# Designing a minibinder for a DUF4232 protein

How do you grip a surface that offers so few large side chains? Our target was a DUF4232 domain-containing protein from Embleya, and the site was a stretch of strands and loops rich in alanine, with exposed backbone, protruding methionines and scattered charges of both signs. An 88-residue minibinder had to accommodate all of these at once.

The target sequence was: MTTPNASARPVGCPESGLRITAEEPDAAMGLRATSLTMVNCGDTTRTVTGYPGIRVLDAEQAALDVEIEPGAASILTMENFQAEPRPVTLRPGERAISAVAWRNTVTDGAGAARNGRYLDVAPLPGQSRQQIAIPGGIDLGNTRRLGMGPWHTAG

The starting binder was: RHFSLEGPTQEDLDELEKILEKMEREATSPVRLPITQTNLKLIRHVKRTGRTSGRAPVEQADGRIVIVDLAEALQDAIDEVNRYLAKQ

Co-folded model of the target and the binder:
């Protein structure tokens, strides 16, 4: 039996065909933010609508108890977080962008601060996650919230 | 060039502001731009008030007023600038 392989997935491309990376976060006044980039590294066109599926992992790769907030309204006001999700169609090689944001706030009586090391990100909830180490870590303070934006086409 | 938190001079603050303004003009990331703008607002607040430590309300790029520790906020701004300079 011969399997056509004219469109074999490159090394490092997930079975979904959608590889996700994150940039090193920037910070300002306790706010941290960074982009997520999803590239169609497969050979077929894909369409996604919605938000990434995200968990935050600690240094031992255990999931932290962190509220993931679509739209991130409790954290910041920014169009690319608060916009309504729209279908994003990615031909091979094309990219979508999302973002994450958090604050390192520590409030009295809210318990110990939490520190993450990885984002565990899927293209959409329920799909396989990809583990992304975040340089400098994820200093969530003790509010334990991380906001995310919907997928948009890359410019 | 590398900036440090310990006792930034007025000349340091002027230079930090100029670099952040350049970073704002060069920015292509919609996520990074508001971070740069917020750090620029912090540097301008410090220049205006002369305070580099203690808690103070400061306006962020999105209009939120946040009570911040000025030394920690300065460190965030300085870190962003130093990371930018390291890539030049």
């Amino acid at each position: 039996m011969t399997t056509p392989n004219a469109s074999a997935r490159p090394v490092g491309c997930p079975e979904s065909g959608l590889r996700i990376t994150a940039e090193e976060p920037d910070a300002a006044m306790g706010l941290r933010a960074t982009s997520l980039t999803m590239v169609n590294c497969g050979d077929t066109t894909r369409t996604v609508t919605g938000y990434p599926g995200i968990r935050v992992l600690d240094a031992e790769q255990a999931a932290l108890d962190v509220e993931i907030e679509p739209g991130a309204a409790s954290i910041l006001t920014m169009e690319n977080f608060q916009a309504e999700p729209r279908p994003v169609t990615l031909r091979p090689g094309e990219r979508a962008i999302s973002a994450v944001a958090w604050r390192n706030t520590v409030t009295d009586g809210a318990g110990a601060a939490r520190n993450g090391r990885y984002l565990d990100v899927a293209p959409l909830p329920g799909q396989s996650r990809q583990q992304i180490a975040i340089p400098g870590g994820i200093d969530l303070g003790n509010t334990r919230r991380l906001g995310m934006g919907p997928w948009h086409t890359a410019g | 060039r590398h900036f440090s938190l310990e006792g930034p001079t007025q000349e340091d603050l002027d230079e930090l502001e100029k670099i952040l303004e350049k970073m704002e003009r060069e920015a292509t990331s919609p996520v990074r731009l508001p971070i740069t703008q917020t750090n620029l607002k912090l540097i301008r607040h410090v220049k205006r008030t002369g305070r580099t430590s203690g808690r103070a309300p400061v306006e962020q790029a999105d209009g939120r007023i946040v009570i911040v520790d000025l030394a920690e906020a300065l460190q965030d701004a300085i870190d962003e600038v130093n990371r930018y300079l390291a890539k030049q």

Every structure and every change in binding here was computed, and none was confirmed by measurement.

In the starting model, the binder's second helix lay along the target strands around Ala27 and Ala33, with its own two strands and third helix completing the interface. Each design was built from, and compared with, the best so far, which I'll call the parent sequence.

## 1. Ser4→Lys

Ser4→Lys was predicted to leave the binder far less able to bind, with no reliable placement on the target. Binder Ser4 sat in a loop and had no steady contact with the target, so the contacts did not explain the loss.

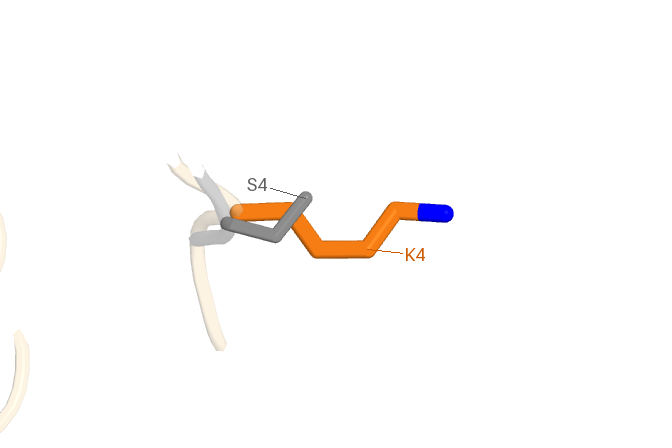
Ser4→Lys is overlaid on the parent's pose, with the old side chain gray and the new one orange; target residues, blue in these close-ups, are too distant to appear. These views use one predicted model apiece and draw its polar contacts as dashes; a bond that most other predictions lack is treated as absent in the text.

## 2. Arg64→Val

For Arg64→Val, the computed change was a large decrease in binding, and the docking became uncertain. From the binder's second strand, Arg64 had hydrogen-bonded to the backbone of target Ala73 and rested against Leu76. Valine has neither the reach nor a side-chain donor, which probably mattered more than removing a positive charge near target Arg103.

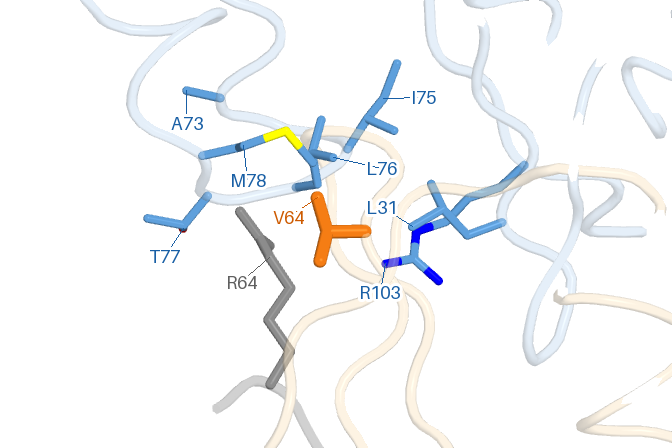
Arg64→Val is overlaid on the parent's pose, near target Ala73, Leu76 and Arg103.

## 3. Asp76→Glu

Let's talk about Asp76→Glu, which was predicted to help binding. In the binder's third helix, aspartate had touched target Ala27 and formed a salt bridge with target Arg32. Glutamate kept both and added hydrogen bonds to the backbone of target Met29 and Gly30. One extra methylene apparently brought the carboxylate within reach of that loop. Binder Val31 also picked up target Met78, and Glu76 entered the parent sequence.

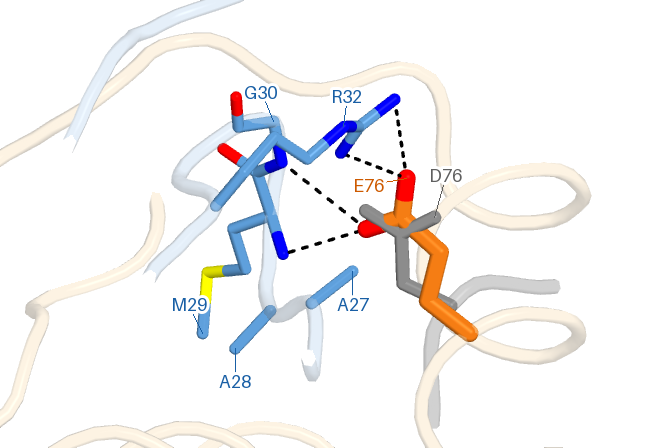
Asp76→Glu is shown with target Ala27, Met29, Gly30 and Arg32.

## 4. Val31→Ile

If tested, Val31→Ile would be expected to fall far behind the parent sequence. No convincing complex emerged. Valine, in the binder's second helix, had nestled against target Ala33, Thr34, Met78 and Ala99. Isoleucine is just one carbon larger, which suggested a fit with little room to spare.

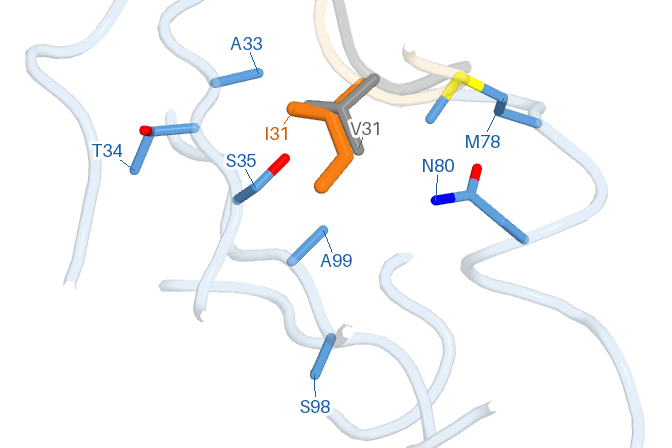
Val31→Ile is overlaid on the parent's pose, among target Ala33, Thr34, Met78 and Ala99.

## 5. Asn39→Trp

The Asn39→Trp variant looked, in the model, like a worse binder than the parent sequence. This second-helix asparagine had hydrogen-bonded to the backbone of target Ala27 and touched Ala28. Tryptophan lay against Ala28 and Met29 but gave up the hydrogen bond.

Its bulk seemed to shift the interface, too. Binder Pro30 gained target Asn80 and Ile97, while binder Val31, Ile35 and Gln60 lost target Met78, Ala33 and Met29, respectively.

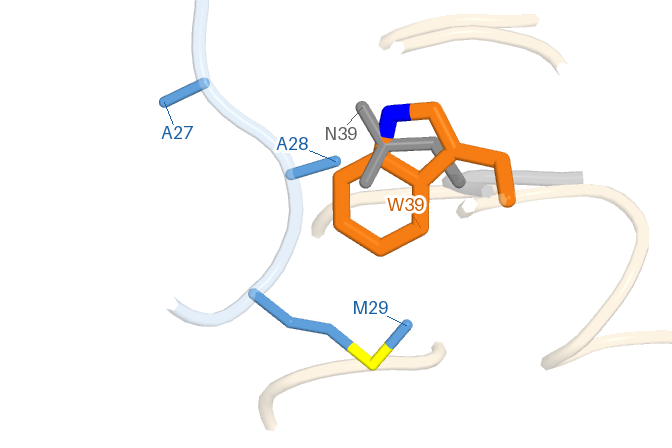
Asn39→Trp is shown with target Ala27, Ala28 and Met29.

## 6. Ala73→Leu

Ala73→Leu was predicted to leave the binder much less able to bind, and its position on the target became doubtful. Binder Ala73, in the third helix, had touched target Met29, as had binder Leu42, Val58 and Val68. Leucine plausibly took up space the methionine needed.

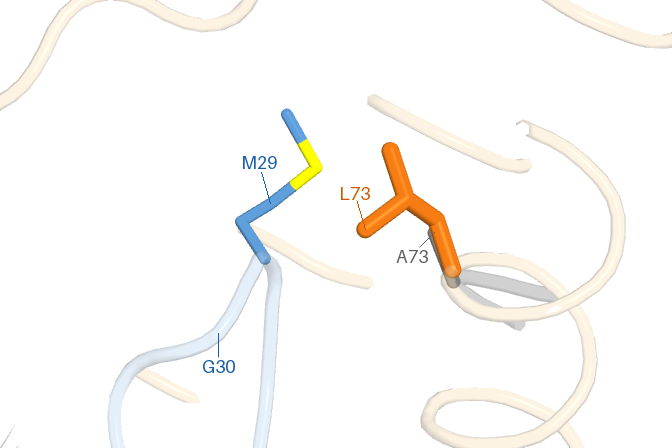
Ala73→Leu is shown beside target Met29 and Gly30.

## 7. Glu76→Val

The computed effect of Glu76→Val was a steep drop in binding, with no dependable binding arrangement. Valine could supply neither the salt bridge to target Arg32 nor the hydrogen bonds to the backbone of Met29 and Gly30. Both aspartate and glutamate had been accommodated here, so the carboxylate was probably what the binder missed.

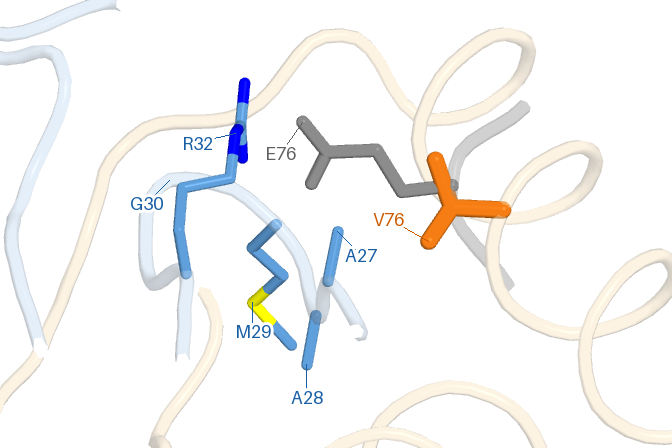
Glu76→Val is shown with target Ala27, Met29, Gly30 and Arg32.

## 8. Glu59→Leu

Now consider Glu59→Leu, which was predicted to hurt binding badly and yielded no trustworthy complex. Glu59, in the binder's first strand, had only grazed target Met29, and so slight a contact could not account for the result.

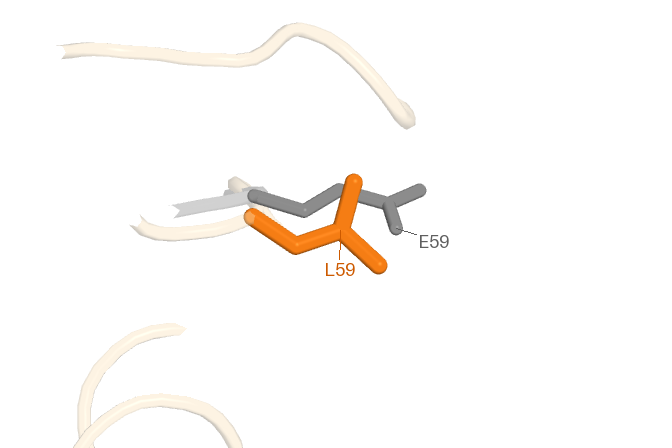
Glu59→Leu is overlaid on the parent's pose, with no target residue near enough to draw.

## 9. Leu42→Glu

In a test, Leu42→Glu would be expected to trail the parent sequence by a wide margin. Both side chains reached from the binder's second helix to target Met29, but glutamate put a charge against a nonpolar partner, probably at a cost in shed water. Binder Val31 also lost target Met78 and Ala99. New contacts from binder Arg32 to target Asp26, and from binder Glu80 to the backbone of target Ala27, evidently did not compensate.

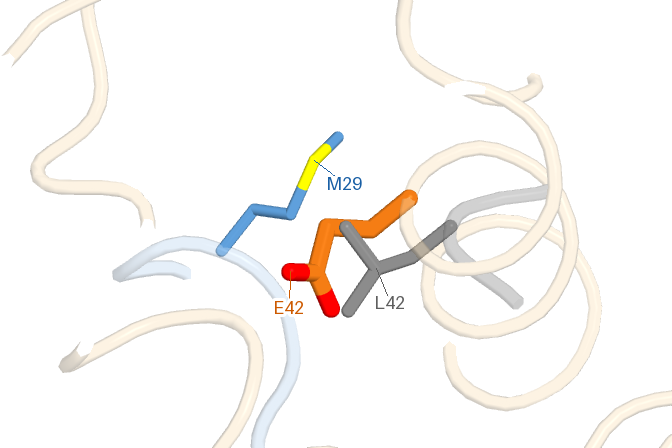
Leu42→Glu is shown against target Met29.

## 10. Gln60→Glu, Ala73→Gly and Glu80→Phe

With Gln60→Glu, Ala73→Gly and Glu80→Phe together, the design looked like a far better binder in the predictions. In the binder's first strand, Gln60 had touched target Met29 and hydrogen-bonded to Arg103; glutamate gave up the former and made a salt bridge with the latter. In the third helix, Glu80 had sat near the like charge of target Asp26, whereas phenylalanine packed against that residue. Binder Gly73 lost alanine's contact with target Met29, and binder Val31 let go of target Met78.

Better charge matching was a plausible explanation, but no single edit could be credited. All three entered the parent sequence.

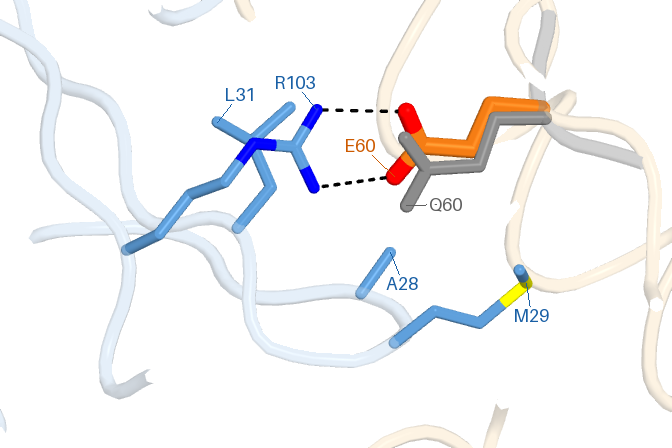
Gln60→Glu is shown with target Ala28, Met29, Leu31 and Arg103.

## 11. Phe80→Tyr

Phe80→Tyr was predicted to leave the binder about as able to bind as before. Either ring rested against target Asp26, and the added hydroxyl found no steady hydrogen-bond partner on the target. The parent sequence kept phenylalanine.

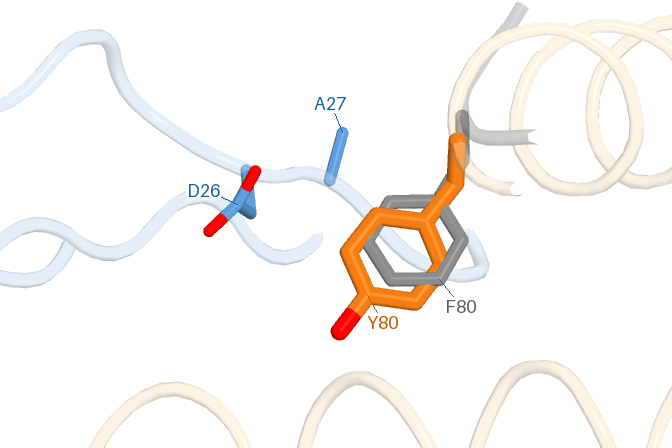
Phe80→Tyr is shown beside target Asp26 and Ala27.

## 12. Arg83→Lys

For Arg83→Lys, the computed change in binding was essentially nil. Lysine preserved the salt bridge from the binder's third helix to target Asp26 and added a hydrogen bond to the backbone of Pro25. That bond brought no evident advantage, and arginine stayed.

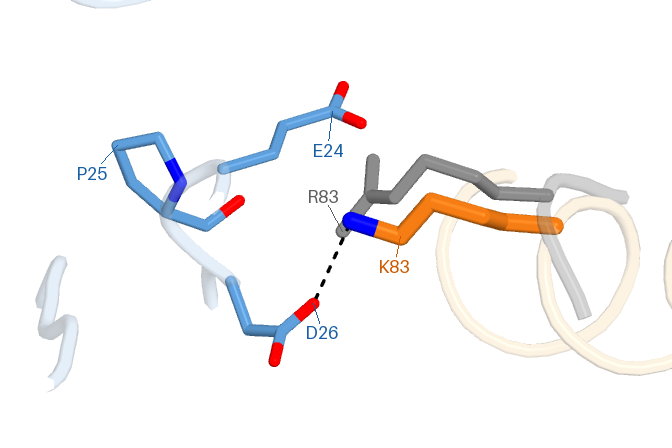
Arg83→Lys is shown with target Glu24, Pro25 and Asp26.

## 13. Val31→Ile, Glu60→Gln and Arg64→Pro

Let's take Val31→Ile, Glu60→Gln and Arg64→Pro, which together were predicted to hurt binding severely and left the docking unresolved. Isoleucine had already fared badly alone, against target Ala33 and Thr34. Glutamine removed the charge paired with target Arg103, while proline could not replace arginine's bond to the backbone of target Ala73 and may have distorted the binder's strand. Their shares of the loss could not be separated.

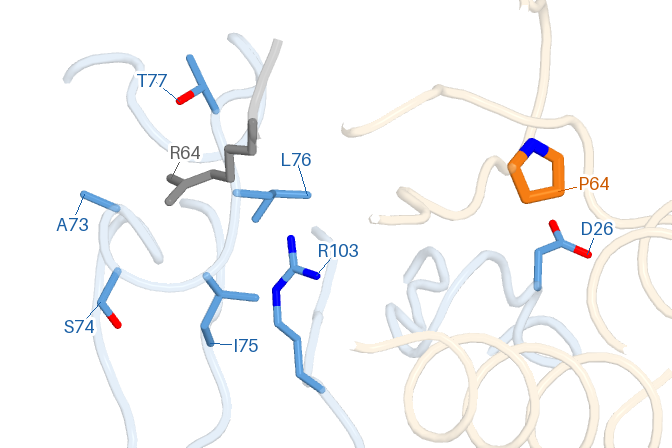
Arg64→Pro is overlaid on the parent's pose, near target Ala73, Ser74, Leu76 and Arg103.

## 14. Pro34→Arg

Put to the test, Pro34→Arg would be expected to come out ahead of the parent sequence. Proline, in the binder's second helix, had simply touched target Met78. Arginine kept that contact and hydrogen-bonded to the backbone of Thr77, while binder Glu60 now touched target Met29. A long nonpolar stem with a polar tip seemed to suit this loop, and Arg34 was carried forward.

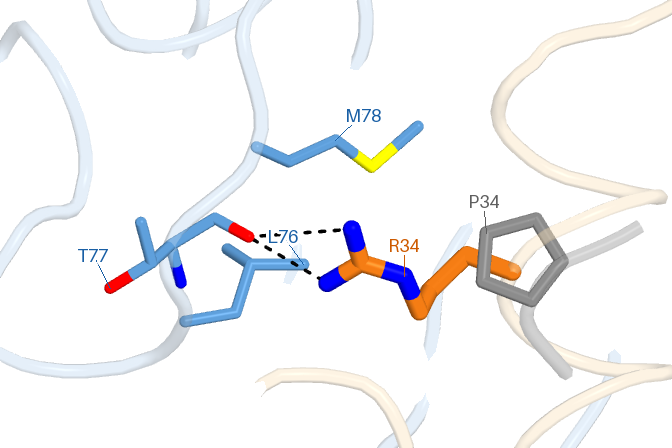
Pro34→Arg is shown with target Leu76, Thr77 and Met78.

## 15. Glu59→Lys, Val68→Phe and Glu76→His

The design combining Glu59→Lys, Val68→Phe and Glu76→His looked like a much worse binder when modelled. Binder Lys59 had no steady target contact, and Phe68, in the second strand, touched target Met29 as valine had. His76 retained target Ala27 but lost the backbone hydrogen bonds and the salt bridge to target Arg32, which paired with binder Glu72 instead. Losing Glu76 was a likely contributor, given design 7, though the other edits could also have mattered.

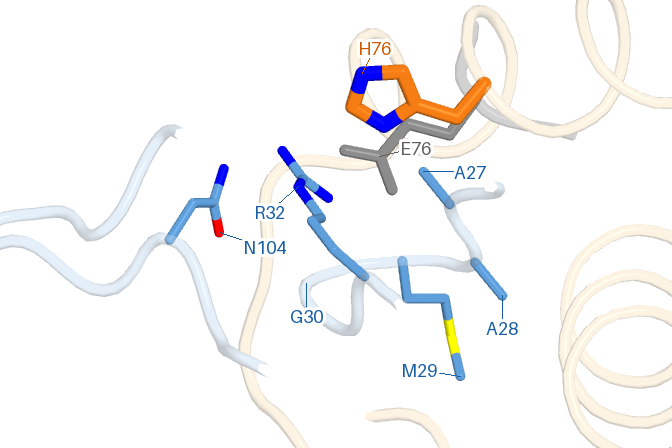
Glu76→His is shown with target Ala27, Met29, Gly30 and Arg32.

## 16. Arg83→Asp

Arg83→Asp was predicted to leave the binder roughly as able to bind as the parent sequence. Aspartate lost the salt bridge to target Asp26 and made no steady contact of its own. With arginine, lysine and aspartate all faring alike, this pairing, near the binder's end, apparently contributed little. The edit was not kept.

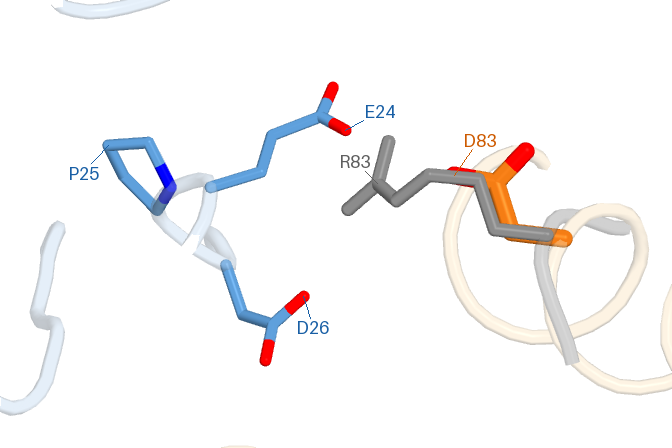
Arg83→Asp is shown near target Glu24, Pro25 and Asp26.

## What this target wanted

The best design came from design 14 and carried Pro34→Arg, Gln60→Glu, Ala73→Gly, Asp76→Glu and Glu80→Phe. It was predicted to bind far better than the starting binder, with a confidently modelled interface.

Its sequence was: RHFSLEGPTQEDLDELEKILEKMEREATSPVRLRITQTNLKLIRHVKRTGRTSGRAPVEEADGRIVIVDLAEGLQEAIDFVNRYLAKQ

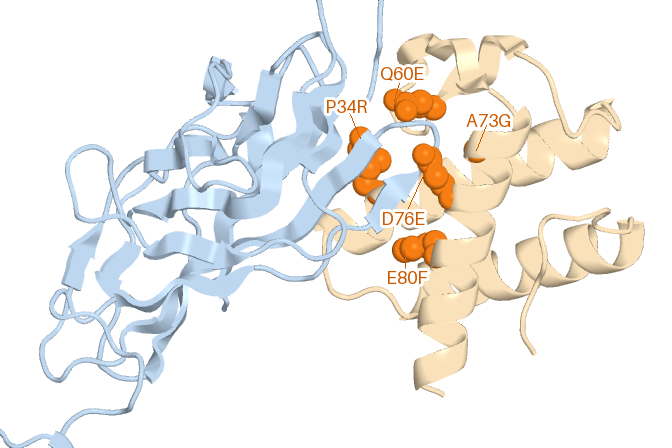
The final complex shows the target in pale blue and the binder in pale orange, with side chains that differ from the start as orange spheres.

So what should you take away? The predictions favored polar side chains that reached the target's backbone: binder Glu76 to Met29 and Gly30, Asn39 to Ala27, Arg34 to Thr77, and Arg64 to Ala73 and Ser74. Binder Glu76 also paired with target Arg32.

They favored a close nonpolar fit as well, with binder Val31 against target Ala33 and Thr34, and Leu42 against Met29. Binder Ile35, Thr38, Val58 and Asp62 also lined the interface but were never varied. An acid at binder position 60, facing target Arg103, and a ring at 80, against target Asp26, were favored only as a package with Gly73. Position 83 tolerated either charge.

The predictions argued against extra bulk at binder positions 31, 39 and 73, a charge at 42, and giving up the carboxylate at 76 or the arginine at 64. They also favored leaving binder Ser4 and Glu59 alone, for reasons the contacts did not reveal.